User: My target is bovine active breakpoint cluster region-related protein (ABR): VKISVVTKRERSKVPYIVRQCVEEVEKRGIEEVGIYRISGVATDIQALKAVFDANNKDILLMLSDMDINAIAGTLKLYFRELPEPLLTDRLYPAFMEGIALSDPAAKENCMMHLLRSLPDPNLITFLFLLEHLKRVAEKEPVNKMSLHNLATVFGPTLLRPSEVESKAHLTSAADIWSHDVMAQVQVLLYYLQHPPISF
My starting antibody Fv is: VH: EVQLVQSGGGLVKPGGSLRLSCAASGFTFSDYYMNWVRQAPGKGLEWVSYISYSGDYTYYADSVKGRFTISRDNAKNSLYLQMNSLRAEDTAVYYCAREDILTGYYDAFDIWGQGTMVTVSS VL: DIQMTQSPSSVSASIGDRVTITCRASQSISSYLNWYQQKPGKAPKLLIYAASSLQSGVPSRFSGSGSGTYFTLTISSLQAEDFAVYFCQQYYSTPYTFGGGTKVDIK

Predicted complex (target, then binder):
């Protein structure tokens, strides 16, 4: 289900599953070594996702009892399973072009304009996640998660080519795959290092 | 200096219309959600409406839905509230308020206008 | 809609007193709660966001706590400029709703 449908139905700016998973990580996971990098138990992740999808009254009880790596995994699964990536597949080529710009001022103008081109629910949810990831990285001495580590985990999850775009790059799949993944990481890292605040 | 300067209030008869304006300065207006909040004399605060930074998404309290329209002109750094079919219970001080959406997960009203009085009376 | 119930409706206190104001939500709002101060004839001023985070420029004698359905605002040592009305506000979902306010008066 698209994020815009979820937020309208919930009368919220950020999907409930995203808000609840982030809140729990803020409470119990900020000092967890390898948070977001370490995989949670797959059956726990699937179970929690199913409870969220069913809007079950047991959600809060499950969150309080569940391993924090499974909660982090549920958040990652949510973004991976979106029908369109959070940063949209429509804007994927523009993000790839923007991150490749060599002039720092042109790059910043382009990258901030691209964010404004997102639908509002996508943008708000991205900014919500970005602020959370920045707070996780602030605790790197304890949790061992740098900005680069977090960008590696989330970059390819949030920014993916469409099926049509993927097929257009079939001439050297191995080279294209590693270049695109590196660029997807760099896009998220850029925003983590240059937060889109109005200053 | 970051500020919101309001205008457009006054006395109007029931069933009448009024348009409130809120002019922003000292910040990039198009980076923020904007809100209207009202306060009846001697009463508490009531959220009225918000508008997204682009203007594409608007939401209203049930008490004003269908009668009030929030809008913005980012080129003029201005926020508006068109109030139609006014009722006595709409009598209040109306505040515009900036909501910081770009810094993440908290939707606090960090900058408020000075307020403008709307009186609906025969 | 989420109802916000604030108590007390008023409190009389002296300079230096510790004042505690409570706010209850009709359903869980996690930590999506703000506190505002309003002086007569003035617009509200943000004090606390996200239940417990102090807004820039707000004195450290103000603190917030709570999550779920129960929240408190505490003024650890009341000052002359703190006599005002205080409002909680949820931003968990629209319509955003405020508590009824707590007036802090001089004793």
């Amino acid at each position: 289900v698209k994020i815009s449908v979820v937020t309208k139905r919930e009368r919220s700016k950020v999907p409930y599953i995203v808000r609840q998973c982030v809140e729990e990580v803020e409470k119990r996971g900020i000092e967890e070594v390898g948070i977001y990098r370490i995989s949670g138990v797959a059956t726990d992740i699937q179970a929690l996702k199913a409870v969220f999808d069913a809007n079950n009254k047991d959600i809060l009880l499950m969150l309080s009892d569940m391993d924090i790596n499974a909660i982090a995994g549920t958040l990652k699964l949510y973004f991976r399973e979106l029908p369109e990536p959070l940063l949209t597949d429509r804007l994927y080529p523009a993000f790839m072009e923007g991150i490749a710009l060599s002039d720092p001022a042109a790059k910043e103008n382009c990258m901030m304009h691209l964010l404004r081109s997102l639908p509002d629910p996508n943008l708000i949810t991205f900014l919500f996640l970005l602020e959370h990831l920045k707070r996780v990285a602030e605790k790197e001495p304890v949790n061992k998660m740098s900005l680069h580590n977090l960008a590696t985990v989330f970059g390819p999850t949030l920014l993916r080519p469409s099926e049509v775009e993927s097929k257009a790059h079939l001439t050297s799949a191995a080279d294209i795959w590693s270049h695109d993944v590196m660029a997807q990481v760099q896009v998220l890292l850029y925003y983590l290092q240059h937060p889109p605040i109005s200053f | 200096e970051v500020q919101l300067v309001q205008s457009g209030g006054g006395l109007v008869k029931p069933g009448g219309s009024l348009r409130l304006s809120c002019a922003a300065s000292g910040f990039t207006f198009s980076d923020y959600y904007m809100n209207w909040v009202r306060q009846a004399p001697g009463k508490g605060l009531e959220w009225v409406s918000y508008i997204s930074y682009s203007g594409d998404y608007t939401y209203y309290a049930d008490s004003v839905k269908g009668r009030f329209t929030i809008s913005r002109d980012n080129a003029k750094n201005s926020l508006y509230l068109q109030m139609n079919s006014l009722r006595a219970e709409d009598t209040a001080v109306y505040y515009c308020a900036r909501e910081d959406i770009l810094t993440g997960y908290y939707d606090a009203f960090d900058i408020w206008g000075q307020g403008t009085m709307v009186t609906v009376s025969s | 809609d989420i109802q916000m119930t604030q108590s007390p409706s008023s409190v009389s206190a002296s300079i230096g007193d510790r004042v505690t104001i409570t706010c209850r939500a009709s359903q869980s709002i996690s930590s999506y709660l703000n506190w505002y101060q309003q002086k007569p004839g003035k617009a509200p001023k943000l004090l606390i966001y996200a239940a417990s985070s102090l807004q820039s420029g707000v004195p450290s004698r103000f603190s917030g706590s709570g999550s779920g359905t129960y929240f408190t605002l505490t003024i650890s040592s009341l000052q002359a400029e703190d006599f005002a009305v205080y409002f909680c506000q949820q931003y968990y979902s629209t319509p955003y709703t405020f508590g009824g306010g707590t007036k802090v008066d001089i004793k």
What is the site like?

Model: It is mostly helical, with hydrophobic Ile124, Leu127 and Phe128 among charged residues such as Glu23, Asp120 and Glu131. Loops contribute Arg11, Lys13 and Phe199.

Binder residues are marked HC (heavy chain) or LC (light chain), numbered sequentially along each; unmarked residues are the target's. None of these binders has been made or tested, so all structures and outcomes are predictions.

User: Does HC I101S/T103S weaken or strengthen binding?

Model: Neither; predicted binding stays equally poor. With or without these smaller CDR-H3 side chains, the Fv has no reliable placement on ABR.

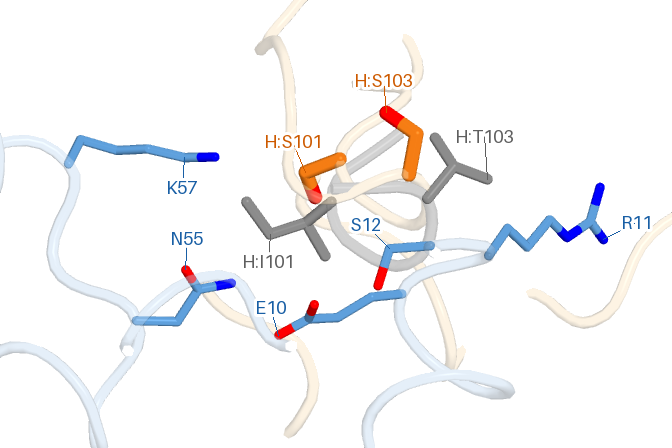
HC I101S/T103S near target Arg11 and Asn55, with the old binder overlaid on the new pose, old side chains gray, new ones orange and target residues blue. In every panel, a dashed line is a polar contact in that particular model; the description keeps to bonds found in a majority of the models.

User: If HC T103S were made alone, would binding suffer?

Model: No, it is predicted to stay just as poor. Removing one methyl group leaves the pose unresolved.

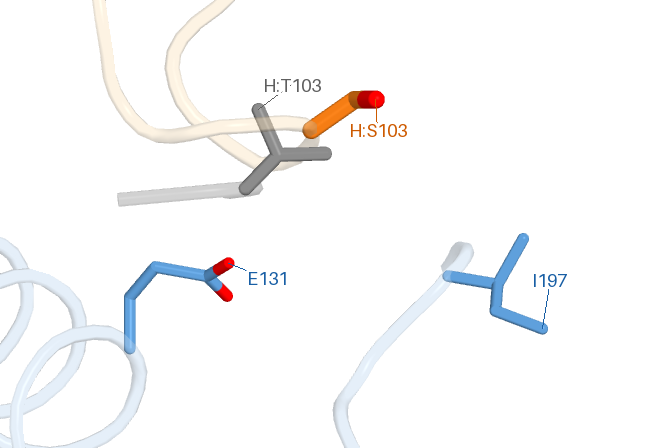
HC T103S with target Glu131 and Ile197.

User: Should I expect HC I101F/L102W/T103S to boost binding?

Model: No, expect no change. Adding aromatic bulk to CDR-H3 yields no convincing pose either, so the starting design remains the current lead.

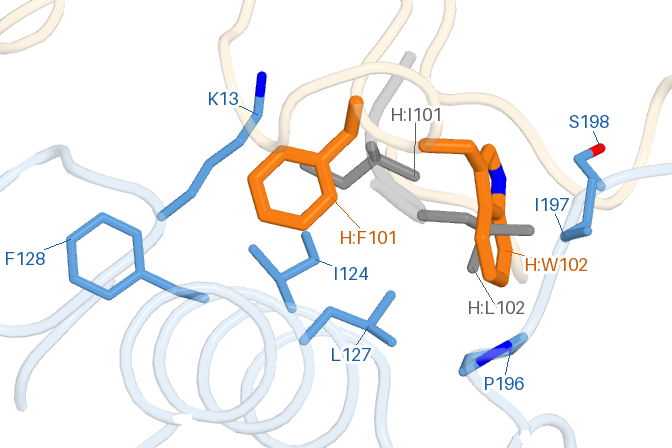
HC I101F/L102W with target Lys13, Ile124, Leu127 and Phe128.

User: Tighter or looser binding after HC Y59D/D100L/I101S?

Model: Far tighter in the prediction, and this becomes the current lead. A defined pose emerges, with HC Asp59 forming a salt bridge to Arg11. HC Ser101 only grazes Glu131, and HC Leu100 has no lasting target contact, so any help from them may come through loop shape. This variant alone cannot apportion the credit.

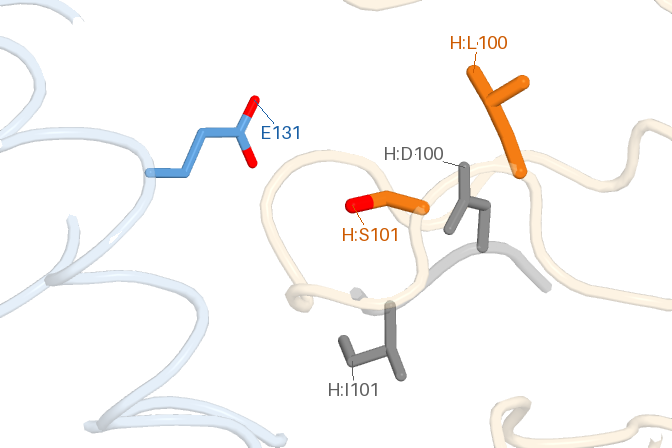
HC D100L/I101S with target Glu131, the old binder overlaid on the new pose.

User: Any binding benefit from HC S101L/L102S/T103S?

Model: No predicted benefit, no harm; the current lead stays. HC Leu101 gains packing against Phe199, and HC Ser102 meets Ile197 as the leucine does. HC Ser103 keeps Leu127 but loses threonine's Phe199 contact and hydrogen bonds to Glu131 and the Phe128 backbone. The gains and losses may cancel.

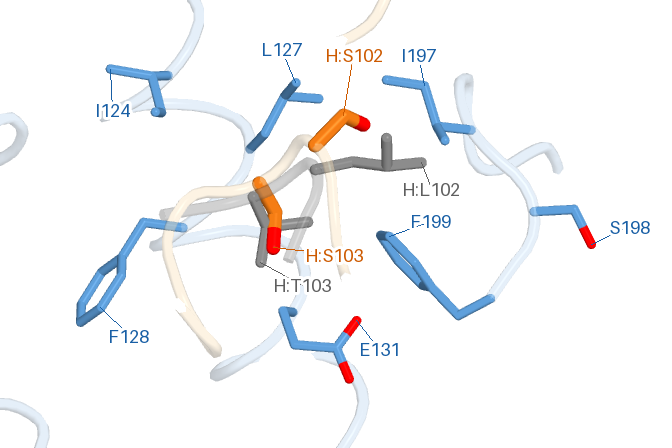
HC L102S/T103S with target Leu127, Glu131, Ile197 and Phe199.

User: Does the HC S54R/D56S/D107E variant weaken or strengthen the association?

Model: It does neither as modelled, so it is set aside. HC Arg54 replaces serine's side-chain hydrogen bond to Asp120 with a salt bridge and reaches the Arg116 and Leu118 backbones. HC Ser56 hydrogen-bonds to Asp120, and HC Glu107 preserves the Lys13 salt bridge. However, HC Tyr57 leaves Ser4, Asp120 and Pro121 for Thr7, perhaps offsetting the gains.

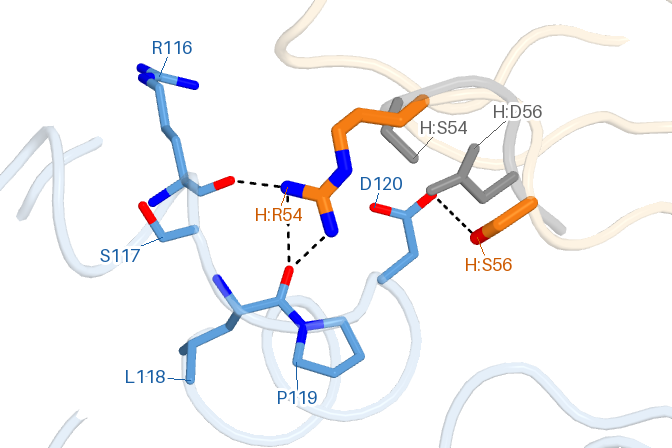
HC S54R/D56S with target Arg116, Leu118 and Asp120.

User: Does HC Y50W/D59Y/T103S weaken or strengthen binding?

Model: It greatly weakens predicted binding and is dropped. HC Trp50 still lies against Lys13, but HC Tyr59 forfeits the Arg11 salt bridge and HC Ser103 retains only Leu127. HC Tyr53 also loses contacts with Asp120 and Ile124, suggesting that CDR-H2 is displaced.

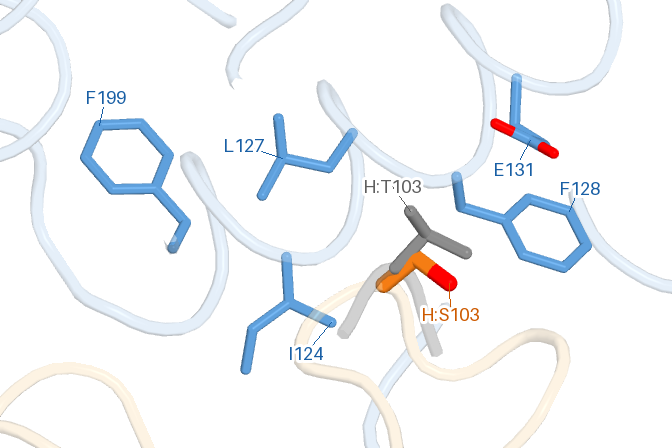
HC T103S with target Leu127, Phe128 and Glu131.

User: If only HC D59Y/T103S were made, would binding suffer?

Model: No, it is predicted to hold steady, and the current lead stays. HC Tyr59 trades the salt bridge for packing against Lys8 and Arg11, while HC Ser103 again keeps only Leu127. The bridge thus looks dispensable, and HC Y50W accounts for the previous decline in this background. Its larger ring may fit poorly beside Lys13.

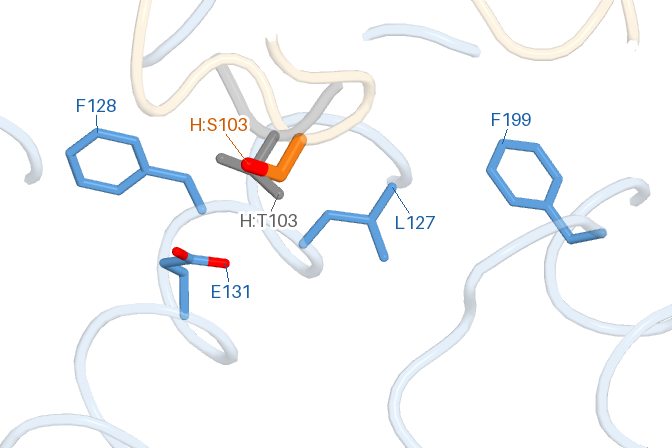
HC T103S with target Leu127, Phe128, Glu131 and Phe199.

User: Should I expect HC S101V/T103S to boost binding?

Model: No, a decline is predicted, though with some doubt, and the edits are dropped. HC Val101 reaches Lys13, but HC Tyr50 loses it, HC Ser54 loses its bonds to Asp120, and HC Ser103 only skims Leu127 and Glu131. Since HC Ser103 and HC Leu101 are tolerated in other variants, valine's branching near the backbone may be responsible.

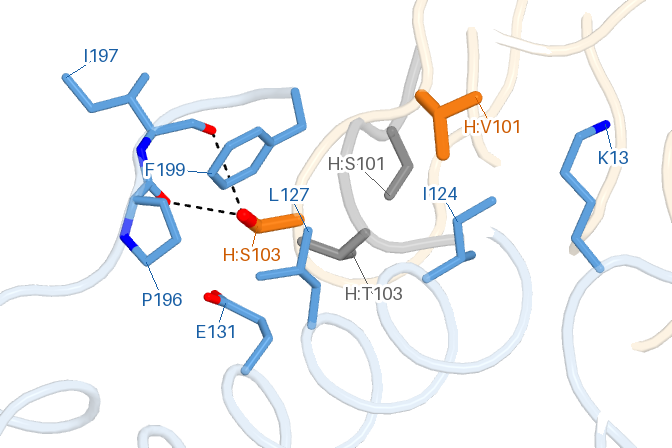
HC S101V/T103S with target Lys13, Leu127 and Glu131.

User: Tighter or looser after HC D31S/S54R with LC T94Y?

Model: Tighter, by prediction, making this the current lead. HC Ser31 gives up a salt bridge to Arg116 to rest against Phe199 and hydrogen-bond to its backbone. HC Arg54 again engages Asp120 and the Arg116 and Leu118 backbones, a good match for a long, positive hydrogen-bond donor. LC Tyr94 exchanges hydrogen bonds to Arg11 for packing. No edit is isolated, and HC S54R also appears in a neutral variant.

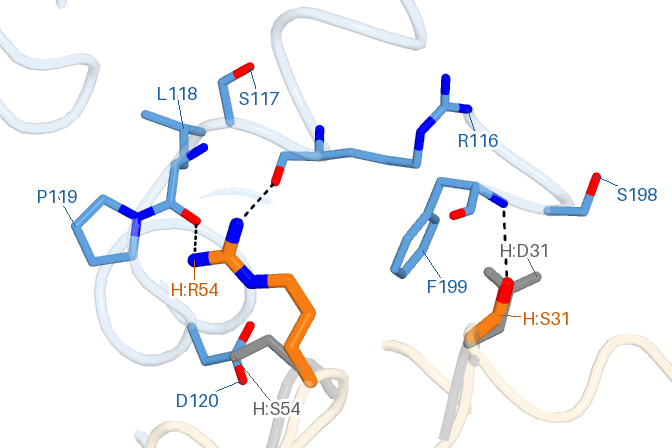
HC D31S/S54R with target Arg116, Leu118, Asp120 and Phe199.

User: Any binding benefit from HC D56S/L102P/D107E with LC Y94T?

Model: Yes, a slight predicted benefit, and all four edits enter the current lead. HC Ser56 hydrogen-bonds to Asp120, plausibly relieving repulsion between two aspartates. LC Thr94 restores hydrogen bonds to Arg11, while HC Tyr50 and LC Tyr96 pick up Lys13. Against that, HC Pro102 loses most of leucine's contact with Phe199, and HC Glu107 loses the Lys13 salt bridge, which may explain the small margin.

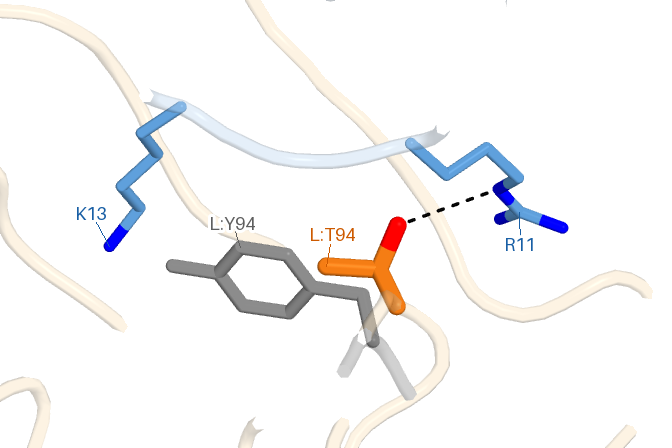
LC Y94T with target Arg11 and Lys13.

User: Does HC Y105K with LC S93K weaken or strengthen the association?

Model: Neither, as computed, so the current lead stands. HC Tyr105 nestles among Val22, Phe128, Glu131, His132 and Arg135 and hydrogen-bonds to Glu26. Lysine instead forms salt bridges to Glu23 and Glu26, which may compensate despite the nearby positive Arg135. LC Lys93 makes fuller contact with Tyr16 than serine does.

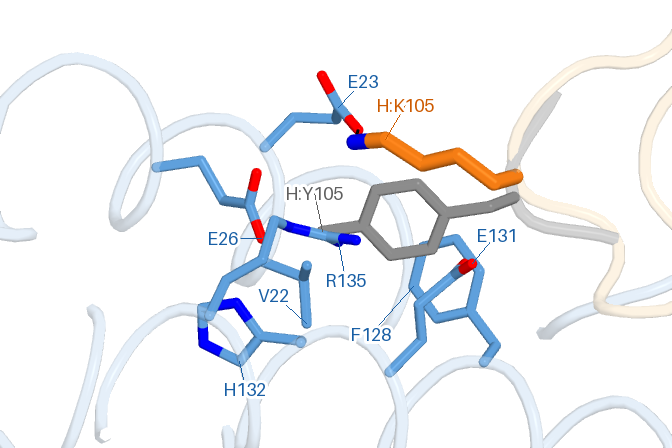
HC Y105K with target Glu23, Glu26, Phe128 and Arg135.

User: Does HC S101V/T103S/E107D weaken or strengthen binding?

Model: It weakens predicted binding and is not kept. The contacts explain little: HC Asp107 regains the Lys13 salt bridge, HC Ser103 keeps Leu127 and Glu131, and HC Val101 brushes Glu131, although LC Tyr32 loses its hydrogen bond to Glu23. The recurring HC S101V/T103S pair is a plausible cause.

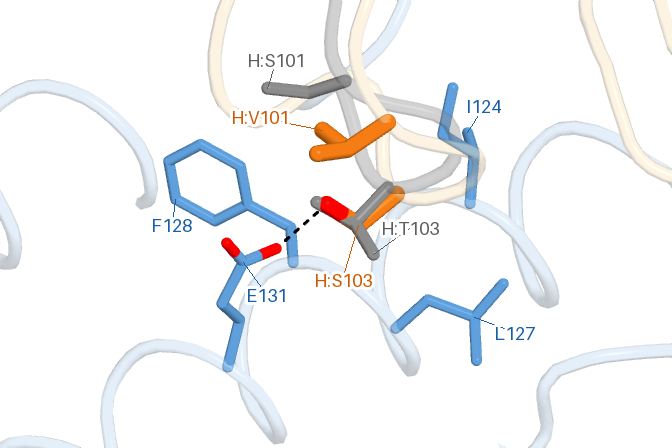
HC S101V/T103S with target Ile124, Leu127 and Glu131.

User: If HC S101V/T103S/Y105W were made, would binding suffer?

Model: Yes, predicted binding suffers badly, so the current lead stays. Of tyrosine's many partners, HC Trp105 keeps only Phe128. HC Ser103 loses the Glu131 hydrogen bond, and HC Val101 makes no stable contact. Tryptophan may be too bulky here and lacks the hydroxyl for Glu26, but the accompanying pair is already suspect.

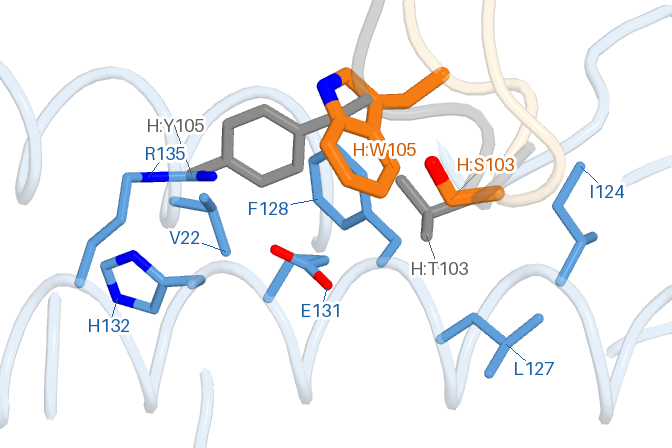
HC T103S/Y105W with target Val22, Phe128, His132 and Arg135.

User: Should I expect HC N35Y/T103I with LC T94E to boost binding?

Model: No, expect a steep decline; these edits are dropped. The Fv no longer docks reliably, so contacts cannot identify the cause. The edits remove the threonine hydroxyls facing Glu131 and Arg11. HC Asn35 has no consistent target contact, but tyrosine there might crowd the antibody's own loops.

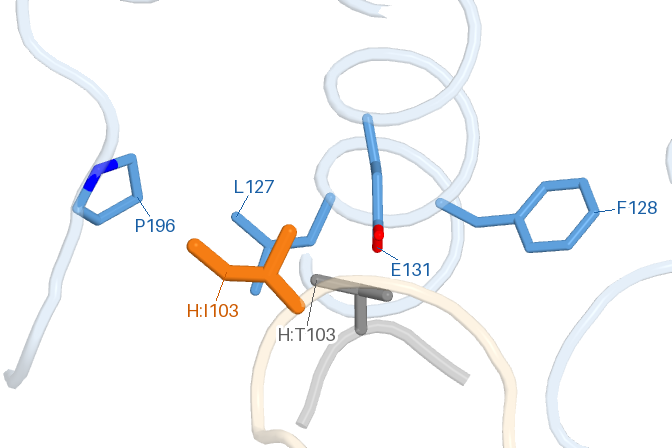
HC T103I with target Leu127, Phe128, Glu131 and Pro196.

User: Which design is best overall?

Model: The current lead, predicted to bind far better than the start. It carries HC D31S/S54R/D56S/Y59D/D100L/I101S/L102P/D107E and the original LC: VH: EVQLVQSGGGLVKPGGSLRLSCAASGFTFSSYYMNWVRQAPGKGLEWVSYISYRGSYTDYADSVKGRFTISRDNAKNSLYLQMNSLRAEDTAVYYCARELSPTGYYEAFDIWGQGTMVTVSS VL: DIQMTQSPSSVSASIGDRVTITCRASQSISSYLNWYQQKPGKAPKLLIYAASSLQSGVPSRFSGSGSGTYFTLTISSLQAEDFAVYFCQQYYSTPYTFGGGTKVDIK

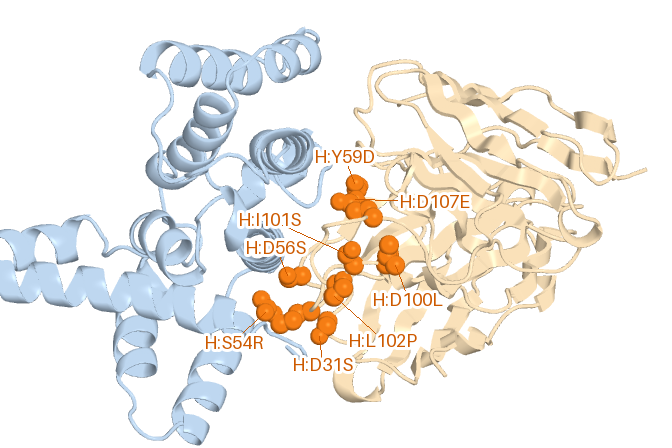
The final complex, with the target pale blue, the binder pale orange and side chains that differ from the start as orange spheres.

User: What does this target want from a binder?

Model: The predictions favor hydrogen-bond donors around Asp120 (HC Ser52, HC Arg54 and HC Ser56), aromatic HC Tyr33 and HC Tyr53 against Ile124, and small, polar HC Ser31 beside Phe199. HC Thr103 spans Leu127 and Glu131, though serine can serve. HC Tyr105 combines broad packing with a bond to Glu26, and lysine appears tolerable there.

Arg11 pairs with acidic HC Asp59, replaceable by tyrosine, and polar LC Thr94. Lys13 takes acidic HC Glu99 and aromatic HC Tyr50. LC Tyr32, LC Tyr91 and LC Tyr92 line the helix bearing Tyr16, Arg19 and Glu23.

The predictions also favor keeping HC Leu100 and HC Ser101, possibly for loop shape. They disfavor HC Trp50 most clearly, along with the combinations containing HC Val101 or HC Trp105, and HC N35Y/T103I with LC T94E.